A loop tryptophan, set between a proline and a histidine, marks the site on nitrite reductase small subunit NirD that this 63-residue helical minibinder is modelled to cover. All structures and outcomes here are computed predictions, and real binding may differ.

Target sequence: MWQKVATISEIEEGQAKPVDAGGKPVALFKVEGQFYALDNTCPHRGGPLGEGYLKGTEVTCPWHAWTFDVKTGACQGIPGVKQATFPVKIEGDDVLVDV

Starting binder sequence: SLLEEIERRFKEAKAGFDEIEAILEERAKTSPEAKEILEFYLDGTAEITQAKFKIMKILQRLQ

Folding the sequences together gives this model.
């Protein structure tokens, strides 16, 4: 189900932002003009990925530095660990996430 | 660059922190004391991660 989580102007290039998608915590990212979304809850200990450090396509969790590819959810250096991803689309000025 | 070198050094430190965490996790399966130690350890490494972010953000301004 598509949920409005932000307007385009709320997210700058290279920014990570925690957002609410109909009650589900989602981490929203803008990279090279494209938006990506991960489950906000880090699988390690629950840290908020949307408050993480975004460099290129990789976000680092602010709690214990677990790092994920924002496009694929793949965890750096840990095979078999993958964060859930969600589709993102733009309608007018609205950013929507399908959760 | 200075930013790349600092990032490399933090990655090396994180590898060491992860190794210690894995040891504590294994012991915590059967030891309440080790479980308590693990919790304090994770609190400490979380503080180190916050400090790392602060340092990285400041150093990016040198670019």
């Amino acid at each position: 189900m598509w949920q409005k989580v932000a307007t385009i102007s709320e997210i700058e290039e290279g920014q990570a932002k925690p957002v609410d998608a109909g009650g589900k915590p989602v981490a929203l990212f803008k990279v090279e003009g494209q938006f990506y979304a991960l489950d906000n809850t880090c699988p390690h200990r629950g840290g908020p990925l949307g408050e993480g450090y975004l460099k290129g396509t990789e976000v680092t969790c602010p709690w214990h530095a677990w790092t994920f590819d924002v496009k694929t959810g793949a965890c750096q250096g840990i095979p078999g660990v993958k964060q859930a991803t969600f589709p993102v689309k733009i309608e007018g000025d609205d950013v929507l996430v399908d959760v | 660059s200075l930013l790349e070198e600092i990032e490399r050094r933090f990655k090396e430190a994180k590898a060491g922190f992860d190794e210690i965490e894995a040891i504590l996790e294994e012991r915590a399966k059967t030891s309440p004391e080790a479980k308590e130690i693990l919790e304090f350890y994770l609190d400490g490494t979380a503080e180190i991660t916050q400090a790392k972010f602060k340092i990285m953000k400041i150093l990016q301004r040198l670019q």

The binder's second helix runs along target Pro62, Trp63 and His64 and the strand residue Tyr53. Its first helix presents glutamates to target His44, Arg45 and Lys55. Each mutant is made from and compared with the baseline, the best design so far.

In this model, E21Q+Q50A appears to leave the binder worse at binding NirD. Beforehand, binder Glu21 hydrogen-bonds to target His44 and forms a salt bridge with Arg45, while binder Gln50 hydrogen-bonds to the target's Pro62 backbone. The mutant cannot be placed reliably, and the effects of its mutations cannot be separated.

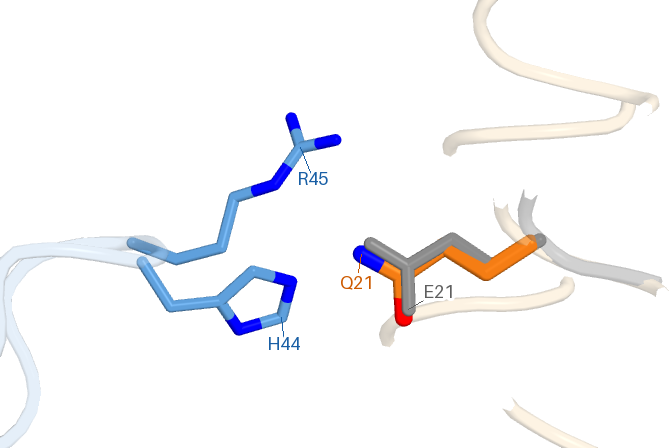
E21Q overlaid on the baseline pose, with the old side chain gray, the new one orange, and target His44 and Arg45 blue. The close-ups each come from a single predicted structure, whose polar contacts are dashed; only those that persist from model to model count as bonds in the text.

Predicted binding after F17H+A46N is better than the baseline's, and both mutations are carried forward. Binder position 17, in the first helix, makes no persistent target contact before or after. Binder Asn46 rests against target Trp63, as alanine does, and adds a hydrogen bond between their backbones. This mutant alone cannot show which mutation helps.

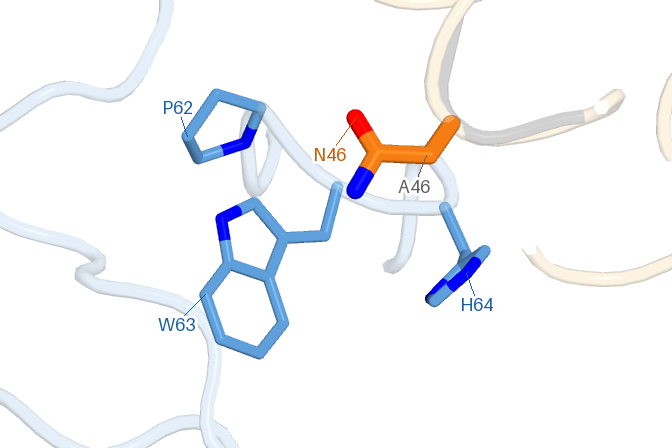
A46N beside target Pro62, Trp63 and His64.

E21Q+N46W reads as a large loss for modelled binding. It removes the charge that pairs with target Arg45 and puts a bulky ring where binder Asn46 meets target Trp63. Either could be harmful, but no dependable pose emerges to distinguish them.

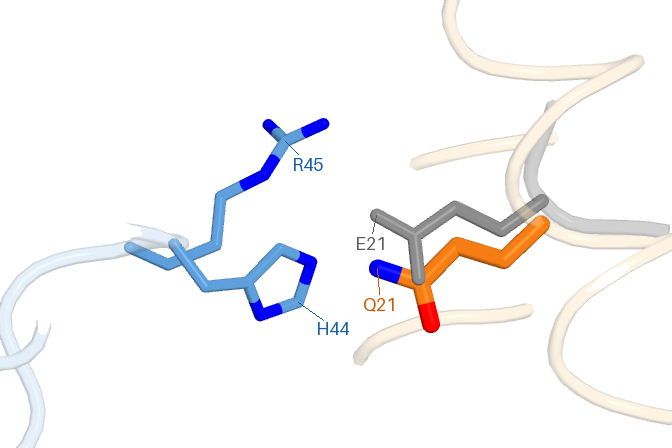
E21Q overlaid on the baseline pose near target His44 and Arg45.

In the model, E21K+M56F leaves the binder far worse at binding. Lysine may repel target Arg45, and a rigid ring may fit target Tyr53 less well than the binder's flexible Met56. Both ideas are inferences, since the mutant's placement is uncertain.

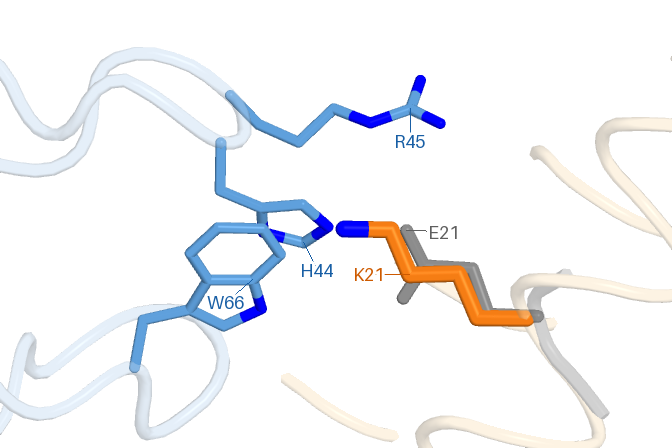
E21K superimposed on the baseline pose, with target His44, Arg45 and Trp66.

Computed binding after T45D is on par with that of the baseline, which is retained. Binder Thr45, in the second helix, only grazes target Trp63 and His64. Aspartate settles against His64, but binder Leu42 loses contact with target Arg45.

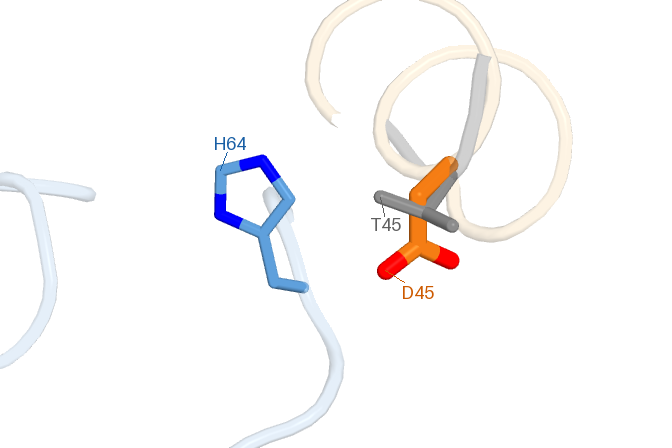
T45D next to target His64.

T49K amounts to a large predicted loss for binding. Binder Thr49 nestles among target Pro62, Trp63 and Ala65 and hydrogen-bonds to the Trp63 backbone. A long, charged lysine probably cannot fit this close-packed spot, and the model finds no convincing arrangement for the complex.

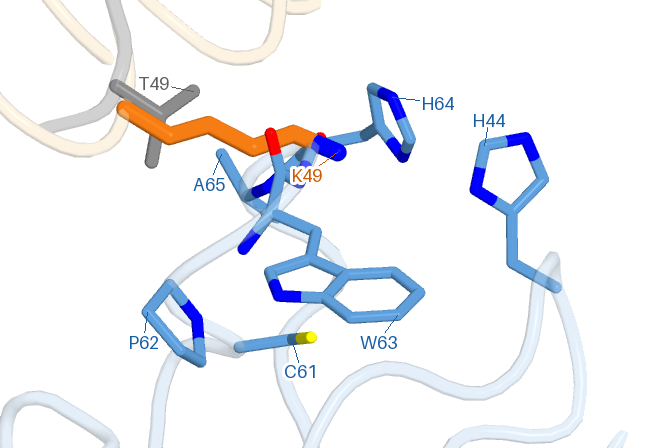
T49K overlaid on the baseline pose among target His44, Cys61, Pro62, Trp63, His64 and Ala65.

E21I appears to weaken binding in the model. Isoleucine cannot reproduce the glutamate's polar bonds to target His44 and Arg45, and it finds no lasting contact of its own. Binder Glu25 and Leu42 also lose target Arg45, and binder Lys14 loses target Trp66, although binder Thr45 now meets target His64.

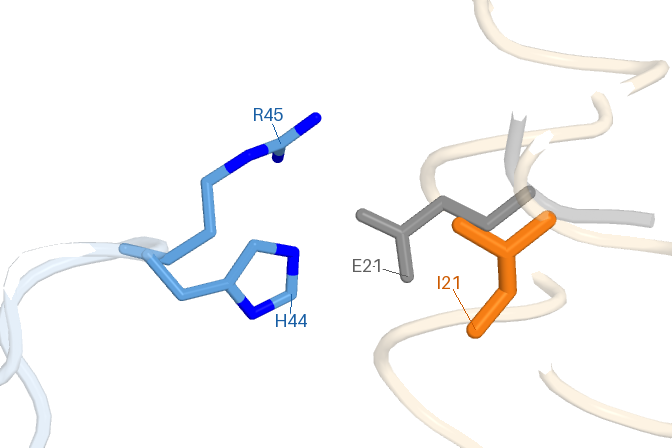
E21I facing target His44 and Arg45.

Binding after E21R is expected to be worse than the baseline's. The arginine lies against target Trp66 instead of His44 and Arg45, plausibly avoiding a like charge. Binder Glu25 trades its salt bridge for a hydrogen bond to target His44, and the other contacts shift as with isoleucine.

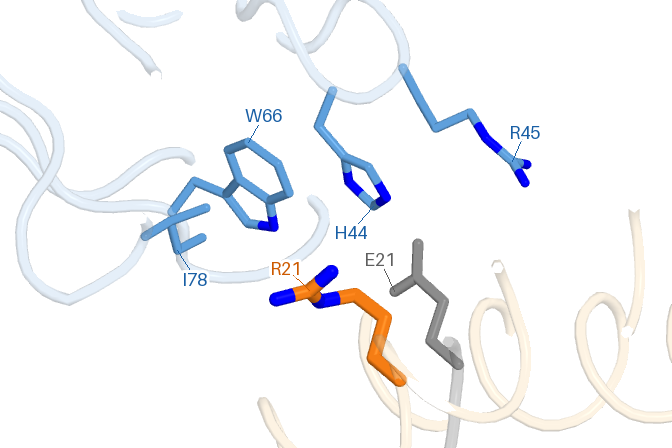
E21R with target His44, Arg45, Trp66 and Ile78.

E25M is essentially neutral for predicted binding and is not kept. The salt bridge from binder Glu25 to target Arg45 disappears, as does binder Leu42's contact with that arginine. This bridge seems dispensable while binder Glu21, one helical turn away, remains.

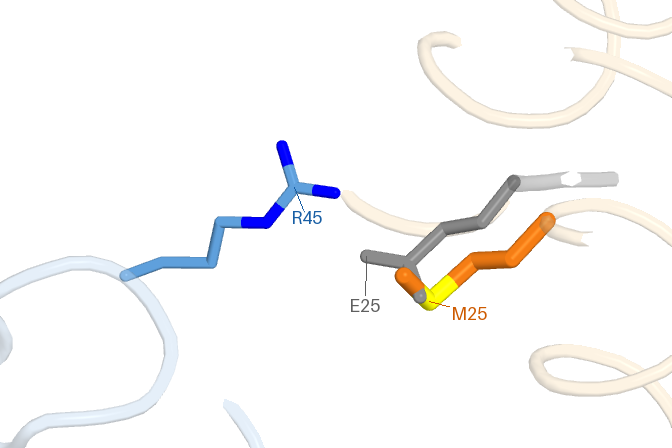
E25M near target Arg45.

In this model, E21L makes for a poorer binder. Leucine gives up the bonds to target His44 and Arg45, with the same surrounding changes as isoleucine. Their agreement suggests that hydrophobic bulk cannot stand in for a carboxylate here.

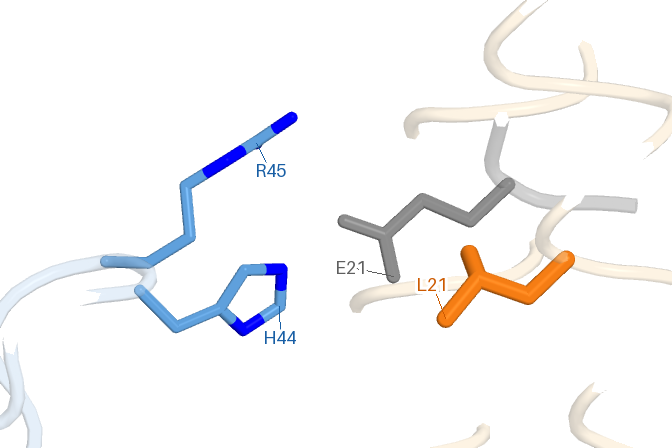
E21L opposite target His44 and Arg45.

Predicted binding after E7K falls below that of the baseline. Binder Glu7 forms a salt bridge with target Lys55 and a hydrogen bond with target Tyr53. Lysine hardly reaches either, consistent with repulsion from Lys55, and binder Gln60 also stops packing against target Tyr53.

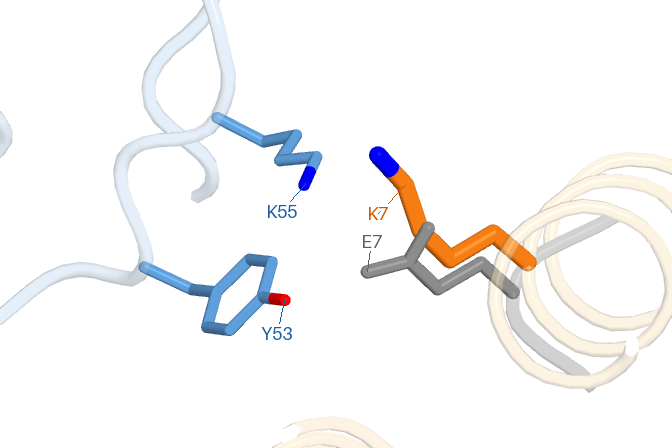
E7K beside target Tyr53 and Lys55.

F53Y registers as a loss for modelled binding. Binder Phe53 covers a target patch formed by Gly52, Tyr53, Thr60, Cys61 and Pro62, of which the new ring keeps only Tyr53 and Thr60. Binder Glu7 and Met56 lose contacts with target Tyr53, while binder Gln50 gains a hydrogen bond to it. The patch may lack room for the added hydroxyl.

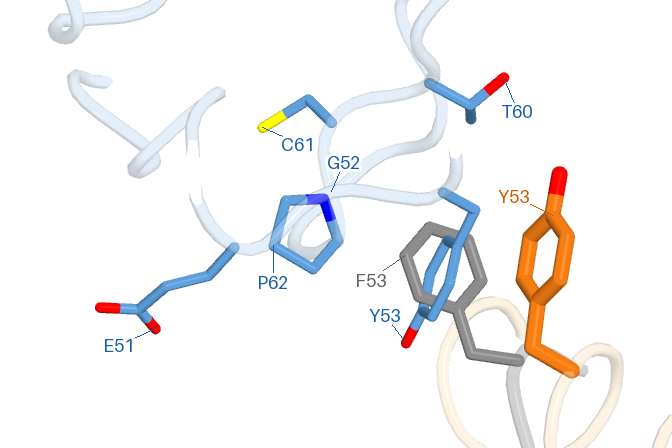
F53Y against target Glu51, Gly52, Tyr53, Thr60, Cys61 and Pro62.

Q50F appears in the model to leave the binder worse at binding. Phenylalanine still touches target Pro62, but its side chain cannot donate the glutamine's hydrogen bond to that backbone. The backbone bond between binder Asn46 and target Trp63 also goes, and new packing of binder Thr49 against target His64 apparently does not compensate.

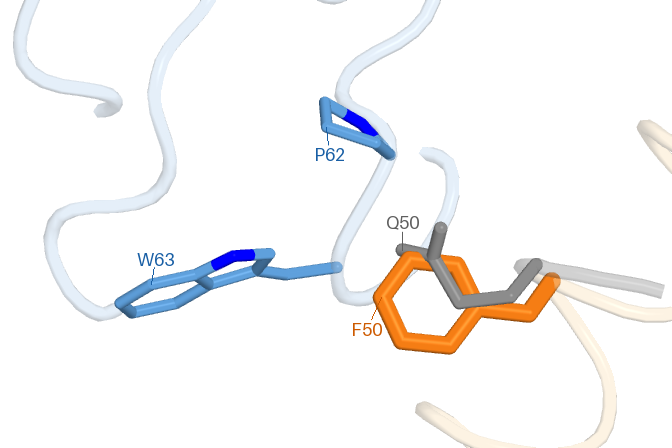
Q50F alongside target Pro62 and Trp63.

Computed binding after K14T is about level with the baseline's, so lysine stays. Threonine loses the long side chain's contacts with target Ala65 and Trp66. Hydrogen bonds form from binder Asp18 to target Trp66 and from binder Lys57 to the target's Glu51 backbone, while those from binder Gln50 and Gln60 disappear. These changes may roughly cancel.

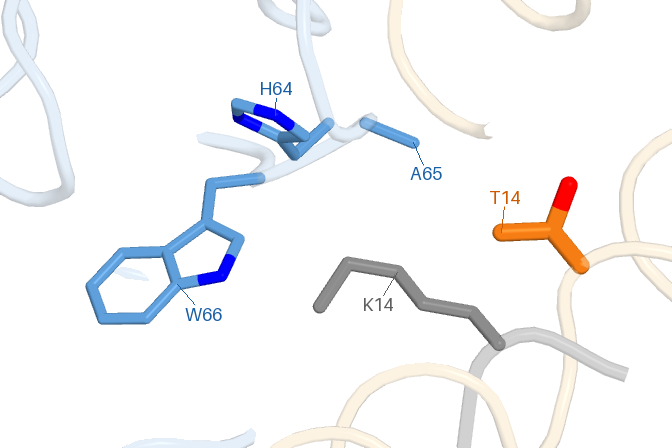
K14T near target His64, Ala65 and Trp66.

N46A is a predicted gain for binding and enters the baseline. The restored alanine gives up the backbone bond to target Trp63 but fits against both Trp63 and His64. Binder Lys57 now hydrogen-bonds to the target backbone at Glu51 and Gly52, binder Gln50 bonds to target Pro62 through its own backbone instead, and binder Thr49 leaves target Ala65. The smaller residue may let the helix seat better. Because this design differs from the start only by F17H, that mutation is itself favorable, though direct contacts do not explain why.

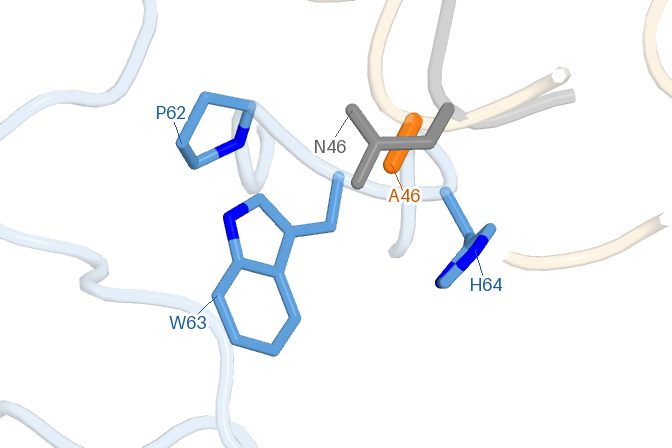
N46A beside target Pro62, Trp63 and His64.

In this model, M56A leaves the binder much worse at binding. Alanine still touches target Tyr53, but binder Glu7 loses its packing and hydrogen bond there, while binder Thr49 and Gln50 revert to their earlier contacts. The longer methionine may help organize the interface around that ring, although the contacts only partly explain so large an effect.

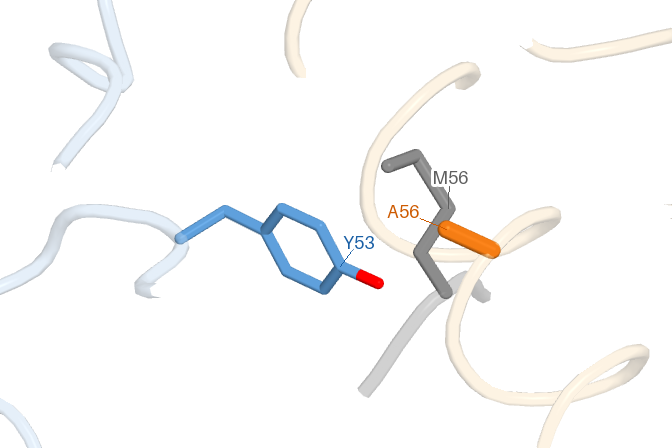
M56A next to target Tyr53.

Binding after F10E+A46G is predicted to be far worse than the baseline's, with no trustworthy pose. Binder Phe10 has no stable target contact, so a charge there might instead disturb the packing of the binder's helices. Glycine removes the methyl group that meets target Trp63 and His64, and it tends to destabilize helices. Neither mutation can be singled out.

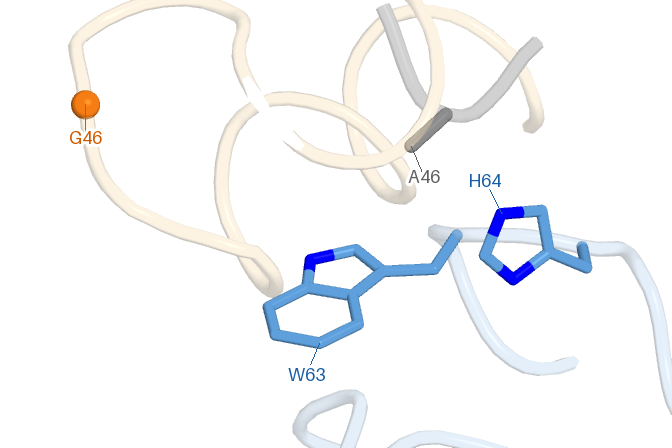
A46G superimposed on the baseline pose by target Trp63 and His64.

T45F emerges as a large gain for predicted binding and is kept. Where threonine only brushes the target loop, phenylalanine packs against His64. Binder Lys14 exchanges its contact with target Trp66 for a hydrogen bond to the His64 backbone. Binder Leu42 loses target Arg45, and binder Thr49 loses its hydrogen bond to target Trp63. Since aspartate also reaches His64 without benefit, albeit in an earlier baseline, the broad aromatic surface is probably what matters.

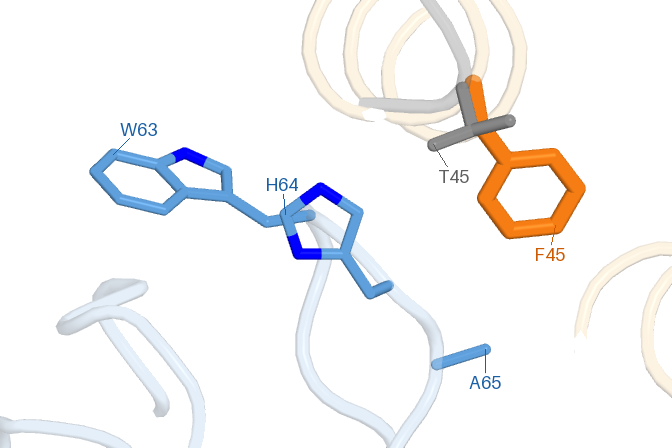
T45F with target Trp63, His64 and Ala65.

The best design overall is F17H+T45F, which has a confidently modelled interface and is predicted to bind far better than the starting binder.

Final binder sequence: SLLEEIERRFKEAKAGHDEIEAILEERAKTSPEAKEILEFYLDGFAEITQAKFKIMKILQRLQ

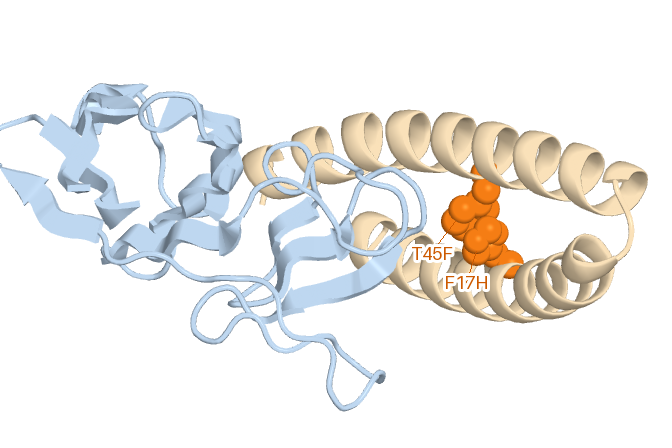
The final complex, with the target pale blue, the binder pale orange, and the side chains changed by F17H+T45F as orange spheres.

Against NirD, the predictions favor a helix fitted closely to the target loop from Pro62 to His64. On the binder, this means an aromatic ring at 45, a small alanine at 46, a compact threonine at 49 and a polar glutamine at 50. Further along, binder Phe53 and Met56 supply hydrophobic surface around target Tyr53. The first helix does best with acidic residues at 7 and 21, facing target Lys55 and the His44 and Arg45 pair respectively, and histidine at 17 seems to help indirectly. Binder positions 14 and 25 tolerate the substitutions tried. The predictions disfavor a positive charge at binder positions 7, 21 or 49, hydrophobic replacements at 21 or 50, a ring hydroxyl at 53, and a shortened side chain at 56.